Side-chain replacements in a minibinder against a Saccharopolyspora helix-turn-helix protein

The target was a helix-turn-helix protein from Saccharopolyspora, possibly a single domain of a larger chain. The site considered here comprised helical surface and adjoining loops.

Target sequence: MAHAGASDVTAAGDSDFVEYLERHLAERGWTVHDFCEHSGLKPSVVFRWRKGYRPDIGNARIMARALGVPLLEVLVKAGRLSPEEAGAEVRILPELDSVPTQVLLREISARVERLESAAPAEAGV

Starting binder, 66 residues: SEERRRLIAKLEDTRREYGLVGEELFEELANSTAPEEREELKSLIRDAIRDYAEKTASIRRKLAAL

Co-folded model of the target and the binder:
């Protein structure tokens, strides 16, 4: 039986993302339980990621904060942002000498936030 | 017997993790009314049971080989 046709959902993103998560947990000596206690994410959310679900942007932000890693890195590993998109944002910062780095990062964050708002999370803060 | 102790801890961690996953998925199923969502939850539960059985069997085989 060939692999599933919806490759974006099930193929490269999910194995890279789970490996990325597992490496960061191993470096900290954390079990999945420890990660969930620290982050507030439910164990079933992590289980879903292992089954090929991609984290939504809100959960990616929570994970990035809990692990102390850049949100852009998590979004790339989760398949929510291409490496070119992430690299292009970093590369244009030097070419905009008069524009502070924070202005460009704010624009990226606002774009991510608009995407998250369109996917309606009336969940609490 | 450091290896044995590590494998037993891994077995216990696996049991704890999958117990929580199961409780959460069954709770979601109990509260779900949408047929499509219910079928997805049932599939996730079956996957969790299978993954648990495979992982624990693998750990038990390693323990038996010590």

Target residues V32, H33, C36, P43, S44, F47, R48, R50 and K51 formed the helical part of the site, while T31, K42 and Y53 lay in loops. All structures, and all gains, losses and neutral effects reported here, were computed rather than measured. Each variant was built from, and compared with, the best binder so far, called the working design. Replacements always refer to the binder.

The first variant combined D13Y+E24P in helix 1 with D47M in helix 2. The starting binder could not be placed reliably on the target, so the original residues had no assignable contacts. Compared with that binder, the variant was predicted to have reduced affinity and was discarded. Its placement was also uncertain. Proline may have disrupted helix 1, but its effect could not be separated from those of the other replacements.

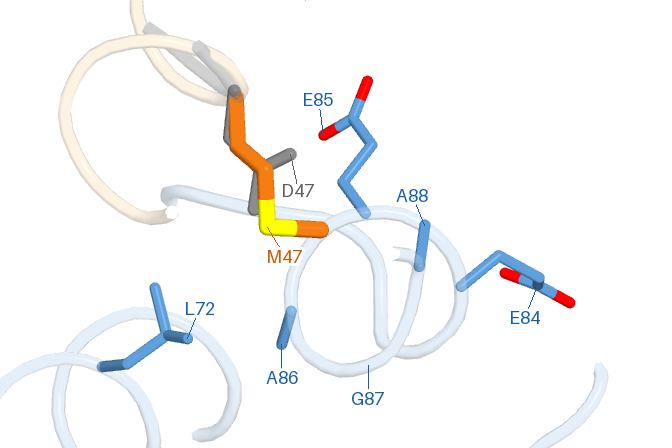
D47M near target L72 and E84 to A88, with the old binder overlaid on the new pose; the old side chain is gray, the new one orange and target residues blue. Dashes in these pictures mark polar contacts in a single prediction; the text counts only contacts that most of the models share.

Y18M exchanged an aromatic residue of helix 1, its partners undefined, for a flexible thioether side chain. Relative to the working design, the variant showed a loss of predicted affinity and was set aside. No dependable binding mode emerged, so contacts could not explain the result.

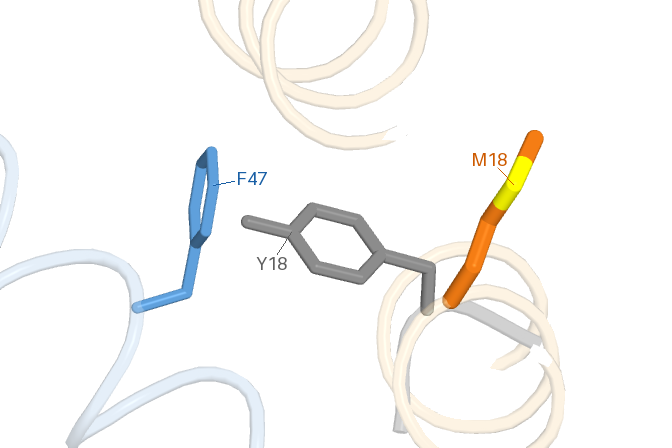
Y18M, shown with target F47.

E40F put an aromatic ring in place of a helix 2 glutamate whose contacts were likewise unknown. Introducing it produced a decline in modelled binding, and E40 stayed. The complex remained poorly defined, leaving the cause open.

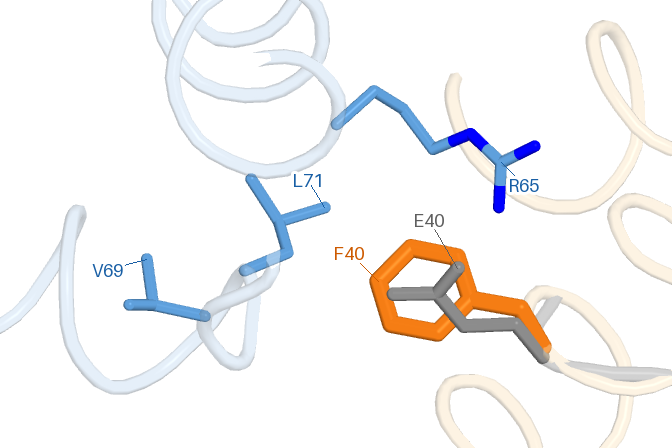
E40F with target R65, V69 and L71, the old binder overlaid on the new pose.

E17L replaced a helix 1 glutamate, also without assignable partners, with a hydrophobic residue. The computed result pointed to a probable gain in affinity, and the variant became the working design. The binder now adopted a defined position, with L17 resting against target V32 and P43. These nonpolar residues probably suited leucine better than a carboxylate, which is costly to remove from water without a compensating partner.

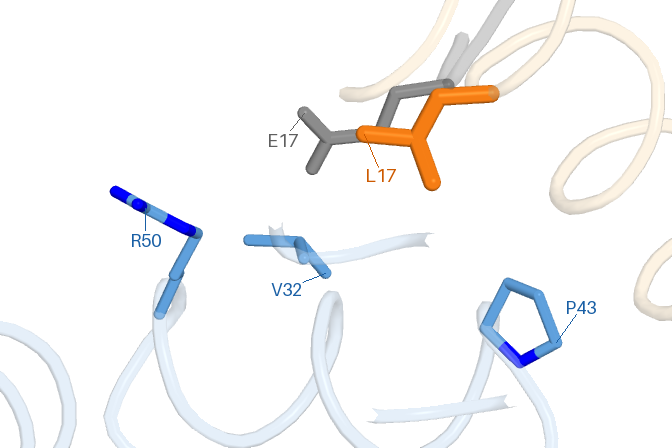
E17L, shown with target V32, P43 and R50.

K55E reversed the charge of a helix 2 residue that had no persistent contact with the target. Modelling suggested that the binder gained affinity, and the replacement was kept. E55 made marginal contact with target R50, while binder R16 lost its hydrogen bond to target H33. An acid near the target arginine plausibly turned repulsion into attraction, which can act without close packing.

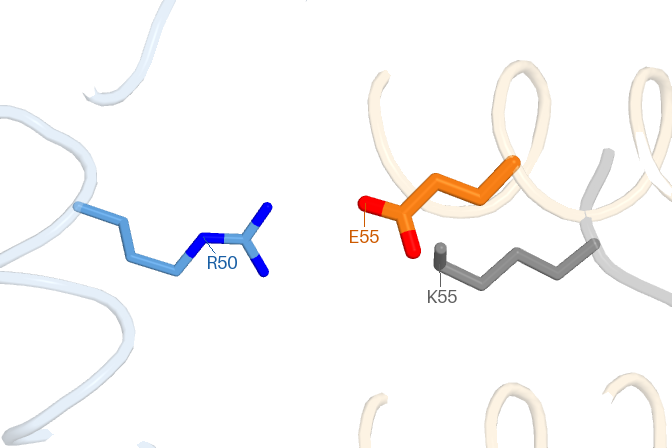
K55E, shown with target R50.

D13N+L25K+E28W altered helix 1, where D13 lay against target T31, L25 contacted target S44 and F47, and E28 formed a salt bridge with target R48. After these replacements the binder was expected to bind far more loosely, and none was retained. The variant no longer had a reliable placement. Putting a charge beside F47 and removing the acidic partner of R48 were both plausible causes, although neither was tested alone.

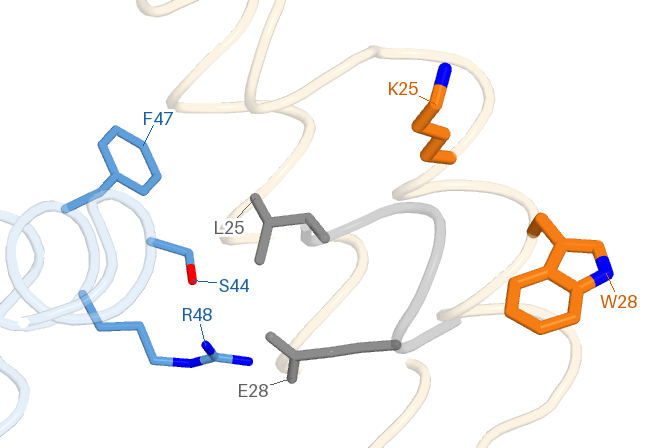
E28W and L25K with target S44, F47 and R48, the variant overlaid on the earlier design's pose.

D13Q replaced the aspartate lying against target T31 with a longer, neutral amide. Compared with the working design, it was predicted to reduce affinity sharply, so D13 stayed. Q13 only grazed T31, and binder L17 lost its packing against target H33. The longer side chain may have fitted poorly and displaced this part of helix 1, although loss of the charge could also have contributed.

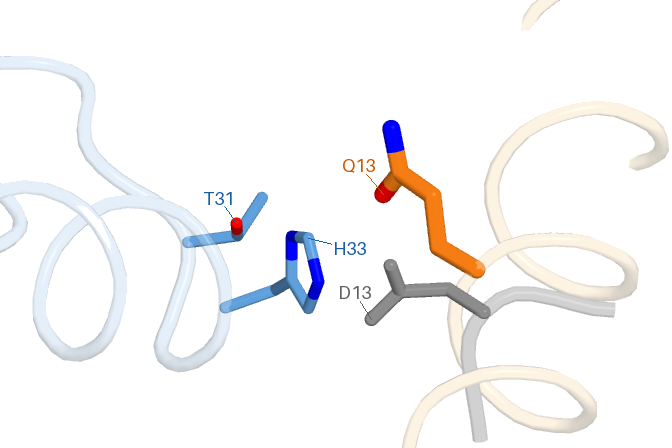
D13Q, shown with target T31 and H33.

E36A trimmed a helix 2 glutamate that made no lasting target contact. The binder carrying it showed essentially no change in predicted affinity, and the working design stood. A36 did not engage the target either, consistent with a position outside the interface.

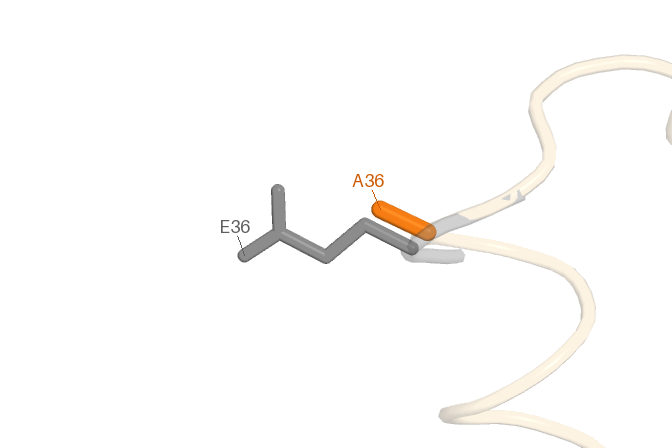
E36A, with no target residue close enough to be drawn.

D13A+T33S+E55K changed the aspartate against target T31, a loop threonine with no stable target partner, and the glutamate just reaching target R50. The combination brought a large decline in modelled binding and was rejected. The binder could no longer be positioned with confidence. Alanine removed the polar group at position 13, and lysine restored a positive charge near the target arginine; either or both may have been responsible, and the role of T33S was unresolved.

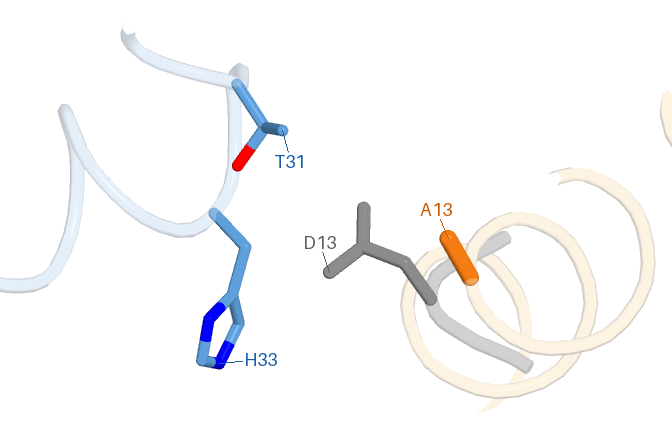
D13A, shown with target T31 and H33.

R16K exchanged one basic residue for another at a helix 1 position packed against target H33. The prediction indicated a probable gain in affinity, and K16 entered the working design. Lysine also lay against H33, so the contacts did not explain the gain, though its smaller charged group may have been easier to accommodate.

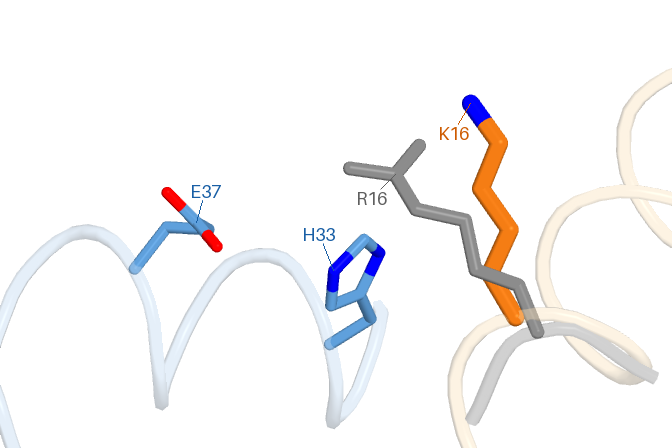
R16K, shown with target H33 and E37.

D13S+V21T+A48V involved both helices. In the working design, D13 packed against and hydrogen-bonded to target T31 and H33, close to the like charge of target D34. V21 contacted target P43 and F47, and A48 met the same F47 from helix 2. Modelling suggested that the binder lost much of its affinity, and the variant was dropped. It had no well-defined binding mode. Threonine brought a hydroxyl into a nonpolar contact and valine added bulk beside F47, so disturbed packing was a reasonable inference, but no single replacement could be blamed.

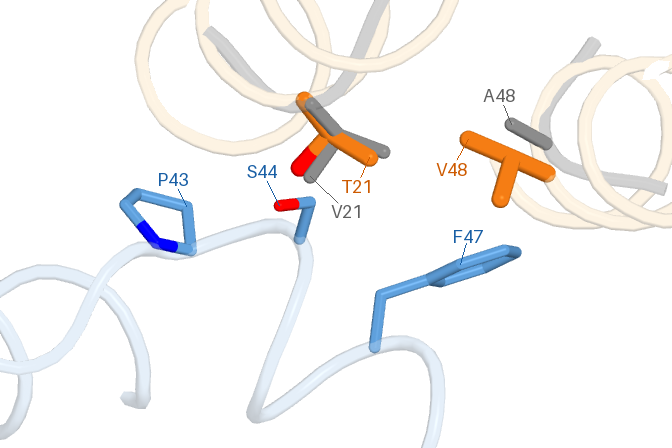
V21T and A48V with target P43, S44 and F47, the variant overlaid on the earlier design's pose.

E23K reversed the charge of a helix 1 residue with no consistent target contact. After the replacement the binder was predicted to bind more tightly, and K23 was carried forward. The lysine made no stable contact with the target either. Direct interactions therefore offered no explanation, and an effect on charge balance within the binder was only a possibility.

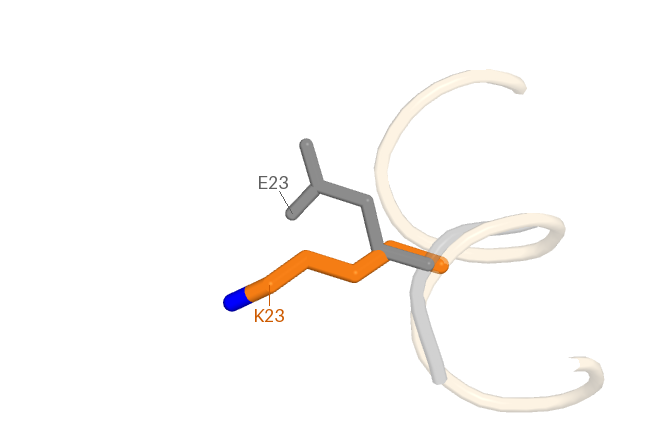
E23K, with no target residue near enough to be shown.

L17F enlarged the side chain nestled against target V32, H33 and P43. Compared with the working design, it was predicted to preserve affinity, and the variant was not adopted. F17 kept those partners and also reached target F47. The patch evidently had room for a ring, but the broader contact gave no clear advantage on its own.

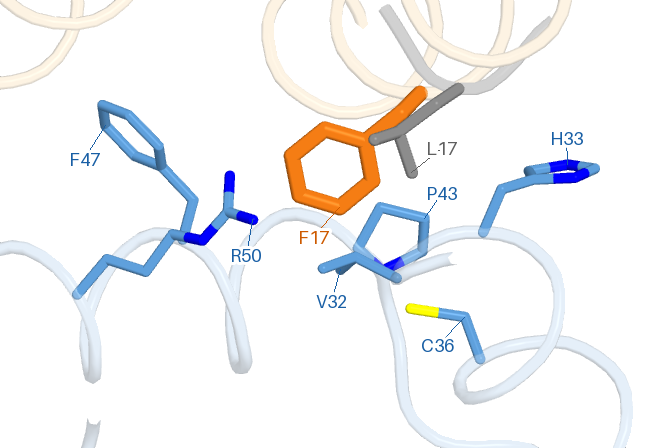
L17F, shown with target V32, H33, C36, P43, F47 and R50.

E2R reversed a charge near the start of helix 1, where the glutamate had no regular target partner. This variant showed no real change in computed affinity, and E2 was retained. R2 also stayed out of the interface. Binder V21 lost a contact with target S44, apparently at little cost.

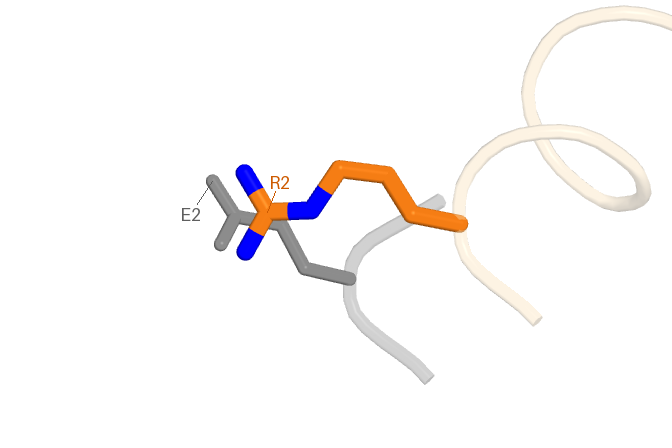
E2R, with no target residue within drawing range.

D13S+L17F+S58A combined replacements in both helices. D13 was hydrogen-bonded to target T31, packed against T31 and H33, and lay near target D34. L17 contacted target V32, H33 and P43, whereas S58 in helix 2 had no sustained target contact. Introducing the set improved modelled binding, and the variant became the working design. S13 kept the hydrogen bond and packing with T31, while F17 spanned target V32, H33, C36, P43 and F47. A58 remained off the interface, and binder V21 lost its contact with target S44. Serine may have relieved repulsion from D34 while the ring filled the neighboring patch. Because L17F alone had been neutral and D13S had appeared in a strongly unfavorable combination, the gain could be assigned only to the set.

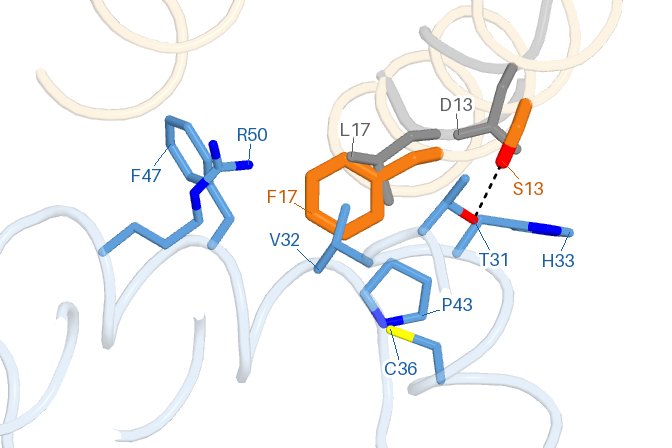
L17F and D13S, shown with target T31, V32, H33, C36, P43, F47 and R50.

E28D shortened the helix 1 acid that formed a salt bridge with target R48. The calculation suggested there was probably no real difference in affinity, and E28 remained. D28 made the same salt bridge, implying that the flexible arginine could pair with an acid of either length.

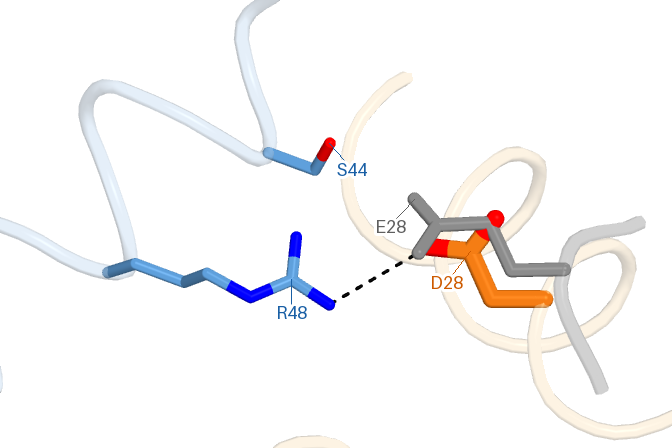
E28D, shown with target S44 and R48.

E40S replaced a helix 2 glutamate that lay against target Y53 and hydrogen-bonded to it. Modelling suggested that the binder retained its affinity, and the working design was unchanged. S40 only brushed Y53, while binder D47 gained a contact with target F47. Either the hydrogen bond contributed little or the new packing offset its loss.

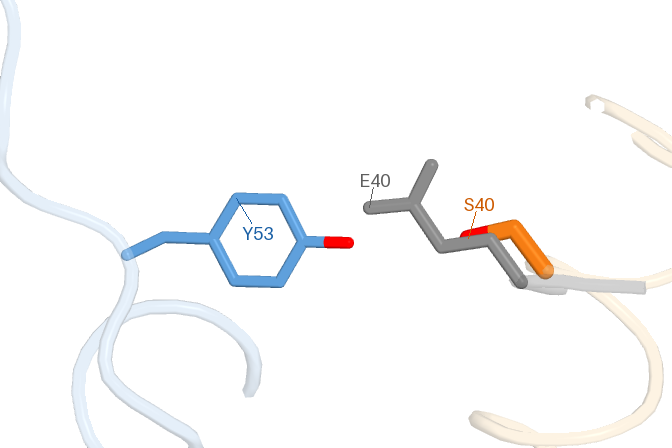
E40S, shown with target Y53.

R50G removed the side chain of the binder's own R50, which sat in helix 2 near the like charge of target K51. After this replacement the binder was expected to bind about as before, and it was not taken up. G50 had no persistent target contact. Any relief of repulsion may have been small, or cancelled by the low helix propensity of glycine.

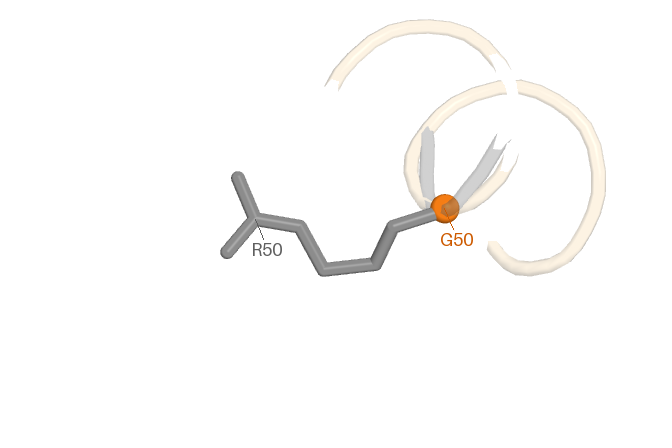
R50G, with the old binder overlaid on the new pose and no target residue close enough to be drawn.

The best design overall was the one obtained with D13S+L17F+S58A, and it differed from the start by D13S+R16K+E17F+E23K+K55E+S58A. It was predicted to bind far better than the starting binder, with a confidently modelled interface.

Final sequence: SEERRRLIAKLESTRKFYGLVGKELFEELANSTAPEEREELKSLIRDAIRDYAEETAAIRRKLAAL

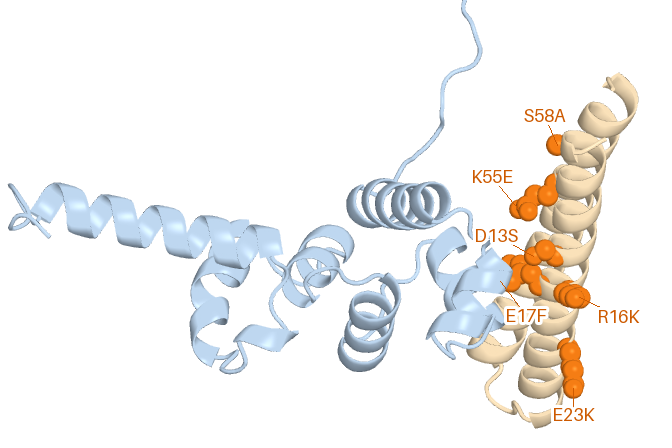
The whole final complex, with the target pale blue, the binder pale orange and side chains that differ from the start as orange spheres.

Taken together, the predictions favored a nonpolar binder face over target V32, P43 and F47. Position 17 called for a hydrophobic residue: leucine there first gave a defined complex, and phenylalanine served about equally well. Binder Y18, L20, V21, L25 and A48 completed the cover of P43 and F47, while L44 lay against target R48, K51 and Y53. Beside this core, the predictions favored a short hydrogen-bonding residue at position 13 for target T31, either aspartate or, in the final combination, serine, and lysine over arginine at position 16 against target H33.

Along the target's basic surface, the favored design presented acids. Binder E28, D51 and E55 formed salt bridges with target R48, K51 and R50, respectively, with aspartate also acceptable at position 28, and binder E24 hydrogen-bonded to the side chain and backbone of target S44. Lysine was preferred to glutamate at position 23 for reasons the contacts did not reveal. The predictions argued against glutamine at 13, glutamate at 17 and lysine at 55, and, in the poorly placed starting binder, against methionine at 18 and phenylalanine at 40. On the weaker evidence of combined replacements, they also disfavored proline within helix 1, polar or charged residues at 21 and 25, added bulk at 48, and loss of the acid at 28.